Substitutions in a minibinder against an Acinetobacter baumannii transcriptional regulator

The target is a transcriptional regulator from Acinetobacter baumannii, possibly a single domain of it: MQQQVSSILSTNLKNQNLDKLKEIYFLHADLKSYYHLIFKAIFEIEKMYPQAYRVVIKYREWLINTILEILLNIKSSVSIEEARLLIYIIDSSIIQSLVNDEIDHREYIWSYFADKIYNI

Its site is largely helical, mixing aromatic and aliphatic side chains with charged ones. The starting binder has 73 residues and meets it with two helices: QSLKEELKEAYKNQEAYLKNRLKRLEELYREYKDTGDPEEIEEIRKEIRTLKERMDLIKEIFDAFMEVLDEQQ

The predicted pose of the binder on its target:
């Protein structure tokens, strides 16, 4: 009696690991995102607040490990540096959007990254 | 619009997005926990945990930055 529901759920979870990475990328690489506004806030603060930096570092470390877990579901061998690369790509995408808001490079950047993950 | 108000709006939007996603995952878990493949159900549990962790972390960031911005006022 376990019918198509379990099969559909299994397919959605296993086949959506790239979609999880895409969601992470586009959720963070956006000028209206919470992530970008944290960078704006840090840049505009006139003195260092160590507690604010600690929580941002904590979030980035959590995000690196989350990306690594997803990458390990896609590839049998992944280094932590590959997970860090997605964060650097996110940061660079934000900077590009700030420099030139007439051209949205994010789909091109994501497509290149996704191609490297799947070898397509 | 002030930086403080921009940050409040962005936090509200991200929290709402994550809350809605969490609600849908919790509904899926309740519907299939007794009839689904145990391995697939465990992956749903992991995703729920990950989403809750993200929501806790973005709130921790929000609270820290609101405190900083209040001190600079």

The binder's first helix lies against target Y34 and L37 and forms salt bridges with target E23 and K40. Its second runs from target W62 past Y59, V55 and I38 to I45 and Y49. All structures and outcomes here are computed, and none is measured. Each variant is built on the baseline, meaning the best design so far.

Would R54M be a step backward for this binder? No, it is a predicted step forward, and it becomes the baseline. In the second helix, arginine rests against target W62, whereas methionine reaches target Y59 too. A flexible, uncharged side chain probably suits these two rings better.

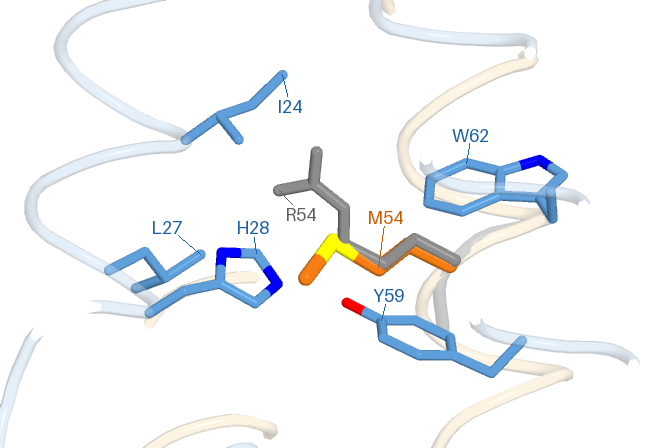
R54M near target Y59 and W62, with the old side chain gray, the new one orange and target residues blue. The close-ups each come from a single predicted structure, whose polar contacts are dashed; the text counts only contacts that most of the models share.

Is the variant with Q14N, E67D and V68K a gain or a loss for binding? Seemingly a large loss, as modelled. The shorter N14 keeps target Y34 but loses L27, and D67 gives up a faint contact with target Q51. K68 still lies against target I45 and Y49, where its charge may be unwelcome, though no single substitution can be blamed.

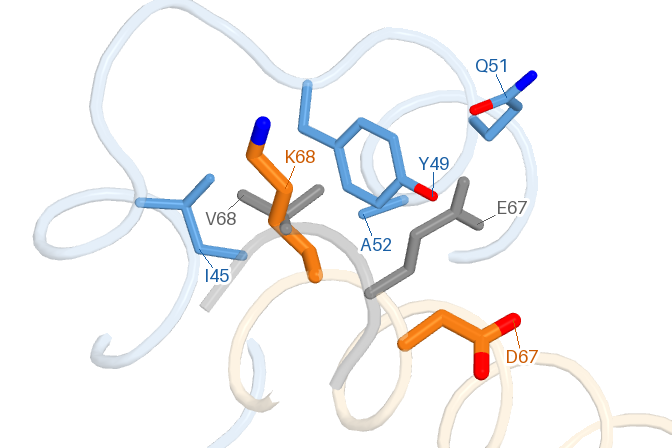
V68K and E67D near target I45, Y49 and Q51.

Compared with the baseline, does Y17W with L57A improve binding? No, predicted binding declines sharply. In the first helix, tryptophan loses the tyrosine's hydrogen bond to target E23 and only grazes E23 and L27. In the second, leucine covers target K58, Y59 and W62, while alanine reaches only Y59. Either loss could matter.

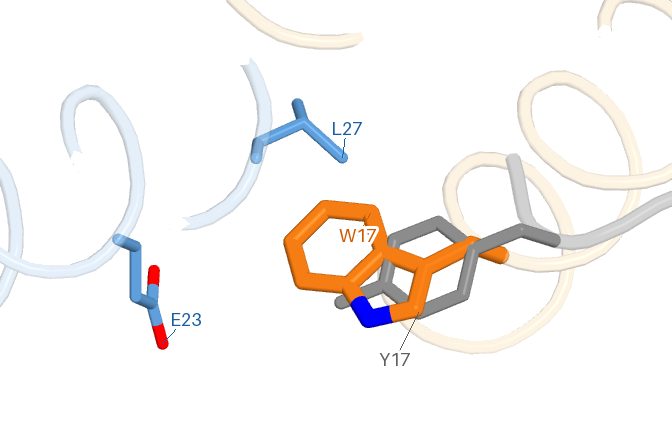
Y17W beside target E23 and L27.

Would E53Y with F62A be a step backward? Yes, computed binding worsens greatly. In the baseline, binder E53 hydrogen-bonds to target W62, and binder F62 has a backbone hydrogen bond with target Y34. The variant cannot be placed reliably, so its contacts are unknown. Losing the W62 bond may hurt, as may removing a ring that could support the binder's fold.

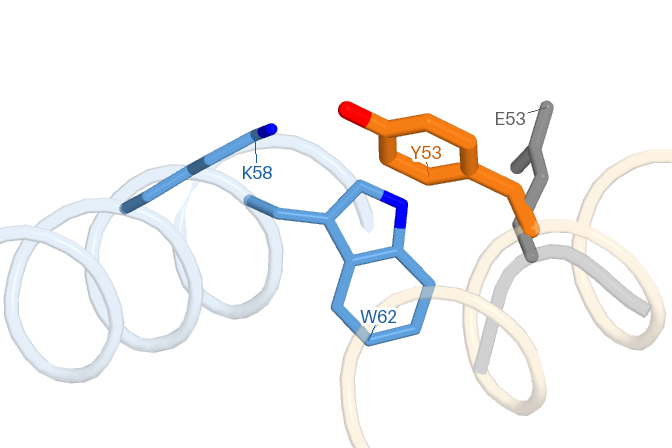
E53Y near target K58 and W62.

Is I58Y a gain or a loss? A loss, by the prediction. Tyrosine keeps the isoleucine's contacts with target Y34 and adds hydrogen bonds to target H28 and Y59. However, binder E6 and L7 lose their packing against target L37 and I38, suggesting that the larger ring displaces the first helix.

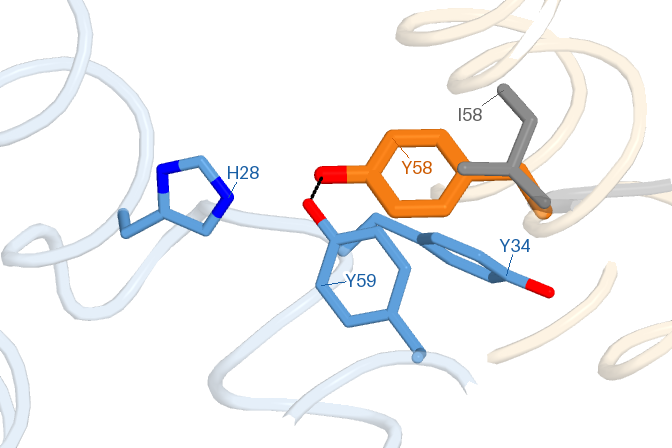
I58Y among target H28, Y34 and Y59.

Does E6R with Q72L improve on the baseline? No, modelled binding declines. Arginine forfeits the salt bridge to target K40 and only brushes L37, while binder L3 and L7 also lose contacts. Near the binder's other end, leucine settles against target Y49, which glutamine only skims. The lost charge pair is a plausible cause.

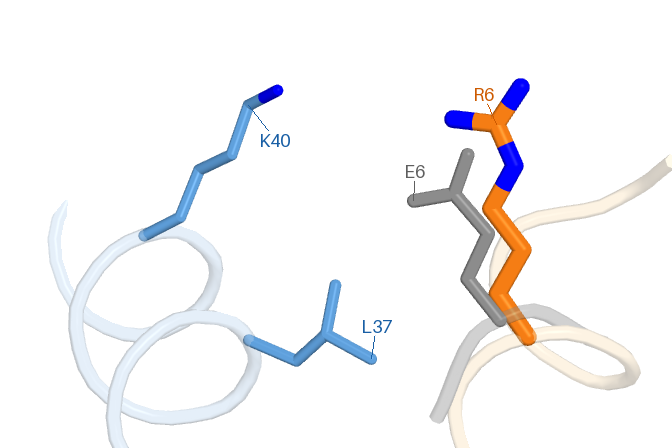
E6R beside target L37 and K40.

Would R21H with I61V set the binder back? Yes, binding is expected to worsen. Histidine loses the arginine's salt bridge to target E23. Valine, one carbon smaller than isoleucine, keeps target I38 and V55 but no longer reaches Y34 or Y59. Both changes may contribute.

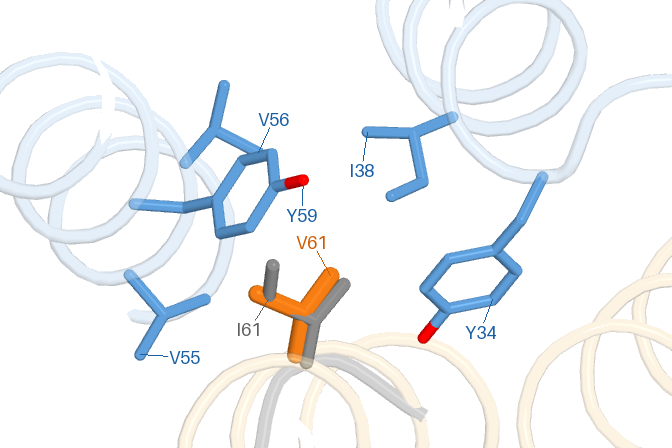
I61V among target Y34, I38, V55 and Y59.

Is E6R with Y11V a gain or a loss? Seemingly a heavy loss in predicted binding. R6 puts a positive charge near target K40, turning attraction into likely repulsion, and V11 retains little of the tyrosine's contact with target Y34. Binder L3 also leaves target A41 and E44.

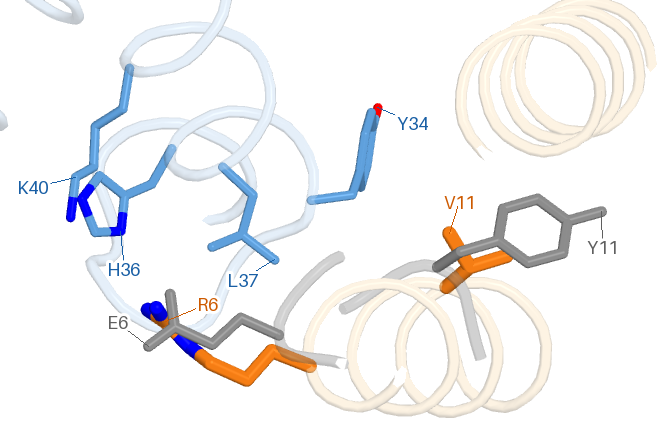
E6R and Y11V near target Y34, L37 and K40.

Against the baseline, does E71D improve binding? No, computed binding is on a par, and the baseline stays. Both acids merely graze target Y49 from the end of the second helix, so shortening the side chain probably changes little.

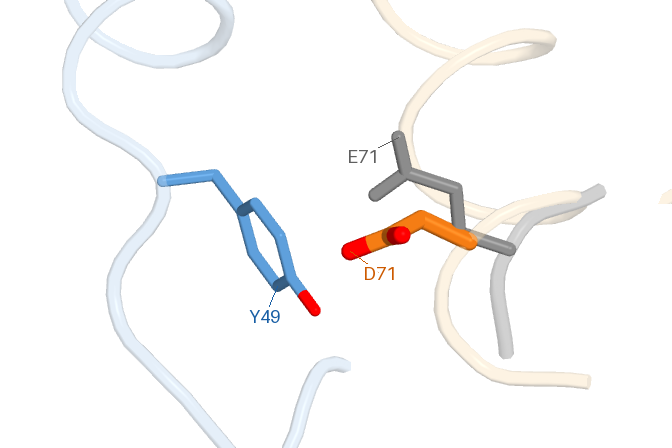
E71D beside target Y49.

Would I61H be a step backward? Yes, a large one in the prediction. Isoleucine sits among target Y34, I38, V55 and Y59, while the histidine variant finds no dependable binding arrangement. A flat, polar ring is probably a poor match for this hydrophobic pocket.

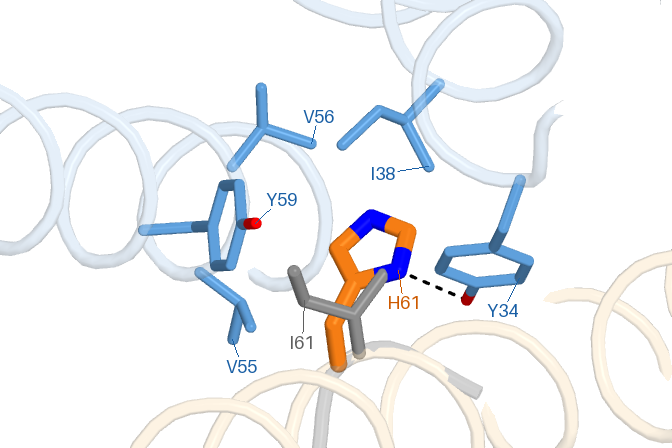
I61H with target Y34, I38, V55 and Y59.

Does E6W count as a gain or a loss? A large modelled loss. Tryptophan still touches target L37 but cannot form the salt bridge with K40, and binder L3 and L7 shed contacts. This lone substitution suggests that hydrophobic bulk cannot stand in for the glutamate's charge.

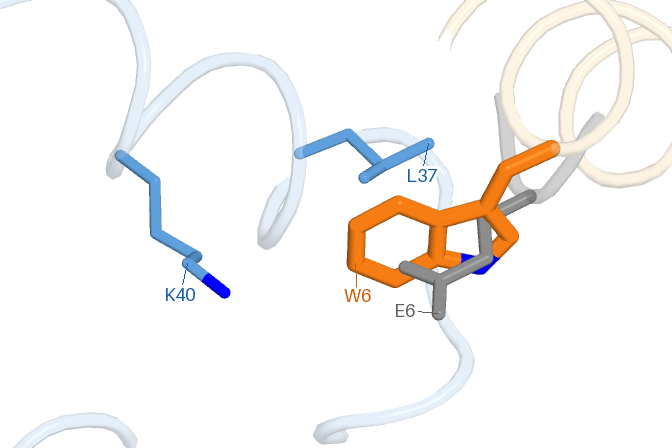
E6W beside target L37 and K40.

Compared with the baseline, does E43N with M54H improve binding? Yes, predicted binding improves, and both are carried forward. Histidine keeps the methionine's contacts with target Y59 and W62 and adds a hydrogen bond to Y59. Position 43 only trades a slight contact with target K20 for one with L13. The new bond is the likelier explanation, although it is not tested alone.

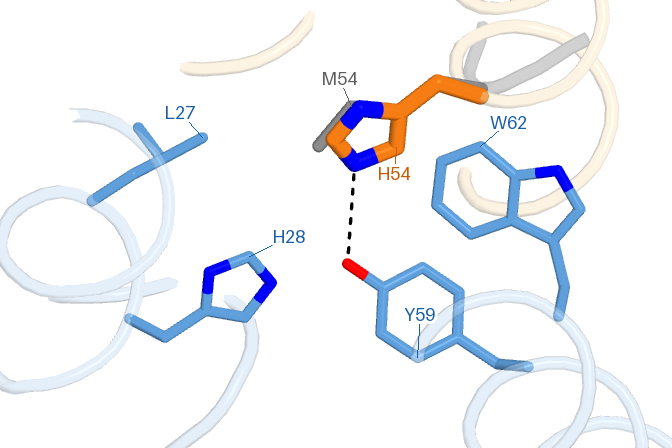
M54H near target H28, Y59 and W62.

Would E6F with D37K be a step backward? Yes, expected binding falls steeply. Phenylalanine touches target K32 and L37, but the K40 salt bridge disappears, and binder L3 loses target K40, A41 and E44. Binder position 37, in the loop, has no lasting target contact before or after, which points toward E6F.

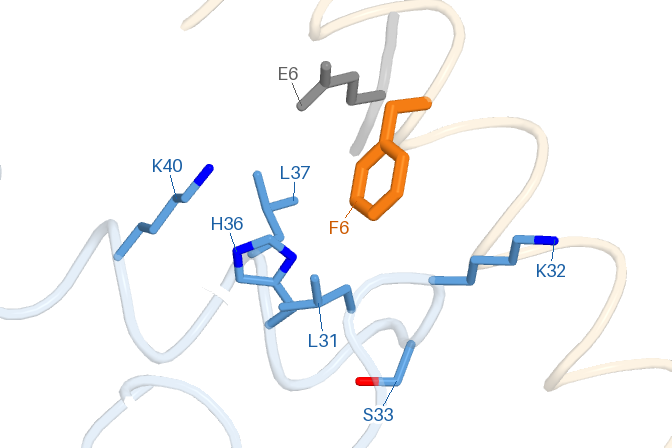
E6F near target K32, L37 and K40.

Is the combination of K46S, E47S and V68A a gain or a loss? A computed gain, and it becomes the baseline. S47 replaces a salt bridge to target K20 with a hydrogen bond, and binder N43 gains hydrogen bonds to target Q16 and K20. A68 keeps the valine's contacts with target I45 and Y49, while position 46 makes no steady contact either way. Smaller side chains may let the helix settle better, but the credit cannot be divided.

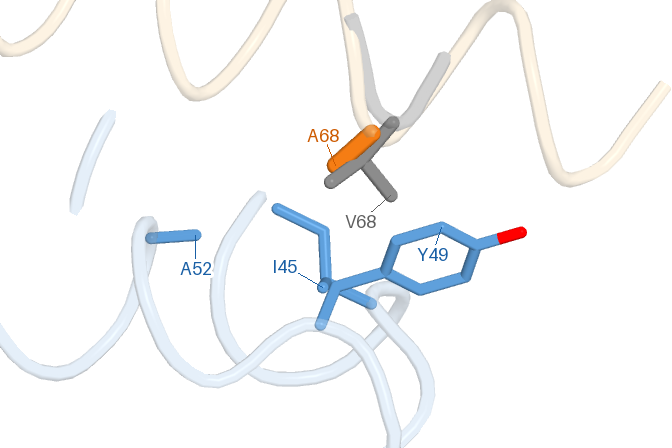
V68A beside target I45, Y49 and A52.

Does the variant with E6T, L7M and Q72H improve on the baseline? No, predicted binding declines. Threonine keeps target L37 but loses the K40 salt bridge. Histidine exchanges the glutamine's hydrogen bonds to the backbone of target E44 and E46 for one to Y49. M7 adds contact with target Y34, apparently too little to compensate.

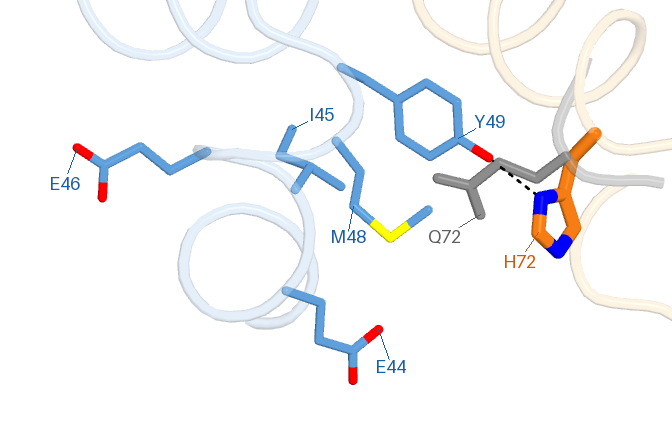
Q72H near target E44, E46 and Y49.

Would I61M be a step backward? No, the prediction is more like standing still, and isoleucine stays. Methionine keeps target I38, V55 and Y59 and adds Y34 and V56. The pocket seems to accept another hydrophobic chain of similar size, without benefit from the extra contacts.

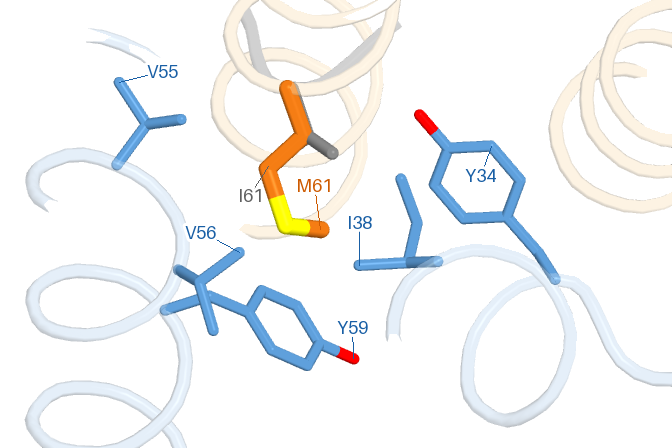
I61M among target Y34, I38, V55, V56 and Y59.

Is I61M paired with E71A a gain or a loss? Seemingly neither; it is a wash as modelled, and the baseline holds. Methionine again broadens its reach in the pocket. Alanine remains against target Y49 without the backbone hydrogen bond seen with glutamate, so that bond appears dispensable.

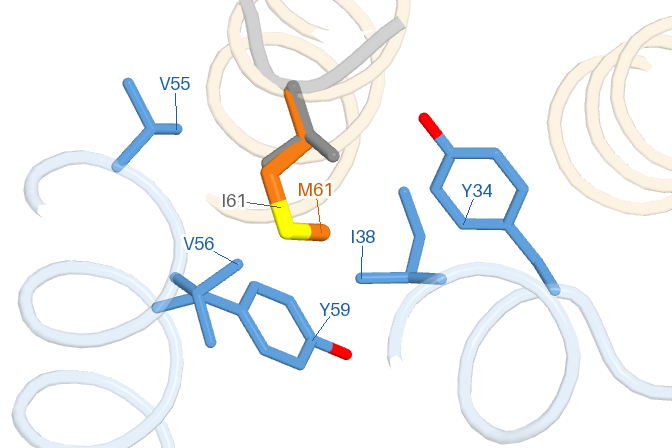
I61M with target Y34, I38, V55, V56 and Y59.

Compared with the baseline, does T50I with E71A improve binding? Yes, predicted binding improves, and both are kept. Isoleucine extends the threonine's contact with target W62 to T66, and binder S46 gains a hydrogen bond to target E69. A71 again keeps its packing against target Y49. Since E71A brings no gain alongside I61M, the added hydrophobic surface at position 50 is the likelier cause.

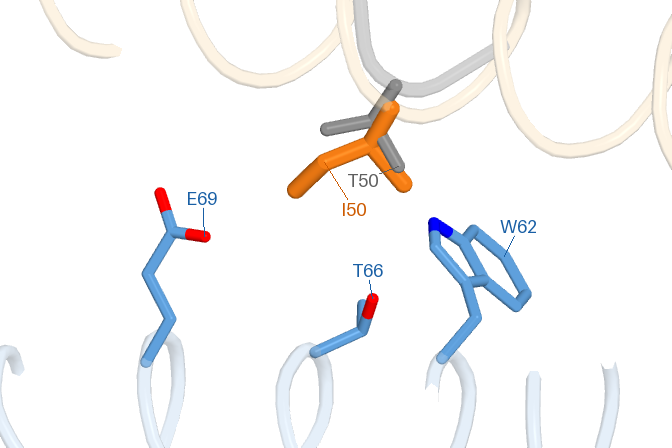
T50I near target W62, T66 and E69.

The best design overall carries E43N, K46S, E47S, T50I, R54H, V68A and E71A. It has a confidently modelled interface and is predicted to bind far better than the start: QSLKEELKEAYKNQEAYLKNRLKRLEELYREYKDTGDPEEIENIRSSIRILKEHMDLIKEIFDAFMEALDAQQ

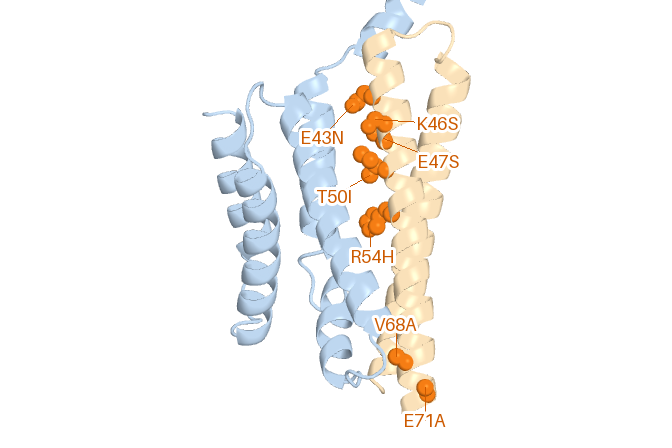
The whole final complex, with the target pale blue, the binder pale orange and side chains that differ from the start as orange spheres.

The predictions favor a hydrophobic center on the binder's second helix: L57, I58, isoleucine or methionine at 61, and, judging from contacts alone, F65. Around target Y59 and W62 they favor binder I50 and H54, with E53 retained. Short polar side chains at binder 43, 46 and 47 suit target Q16, K20 and E69, while alanine suffices at binder 68 and 71, with Q72 reaching the target backbone. Many of these preferences rest on combined substitutions.

On the first helix, the predictions most consistently favor glutamate at 6 opposite target K40, since every variant replacing it fares worse. They also support keeping binder Y11 against target Y34, and binder Y17 and R21 against target E23. They argue against a large ring at binder 58, a polar or smaller side chain at 61 and, less certainly, a positive charge at 68.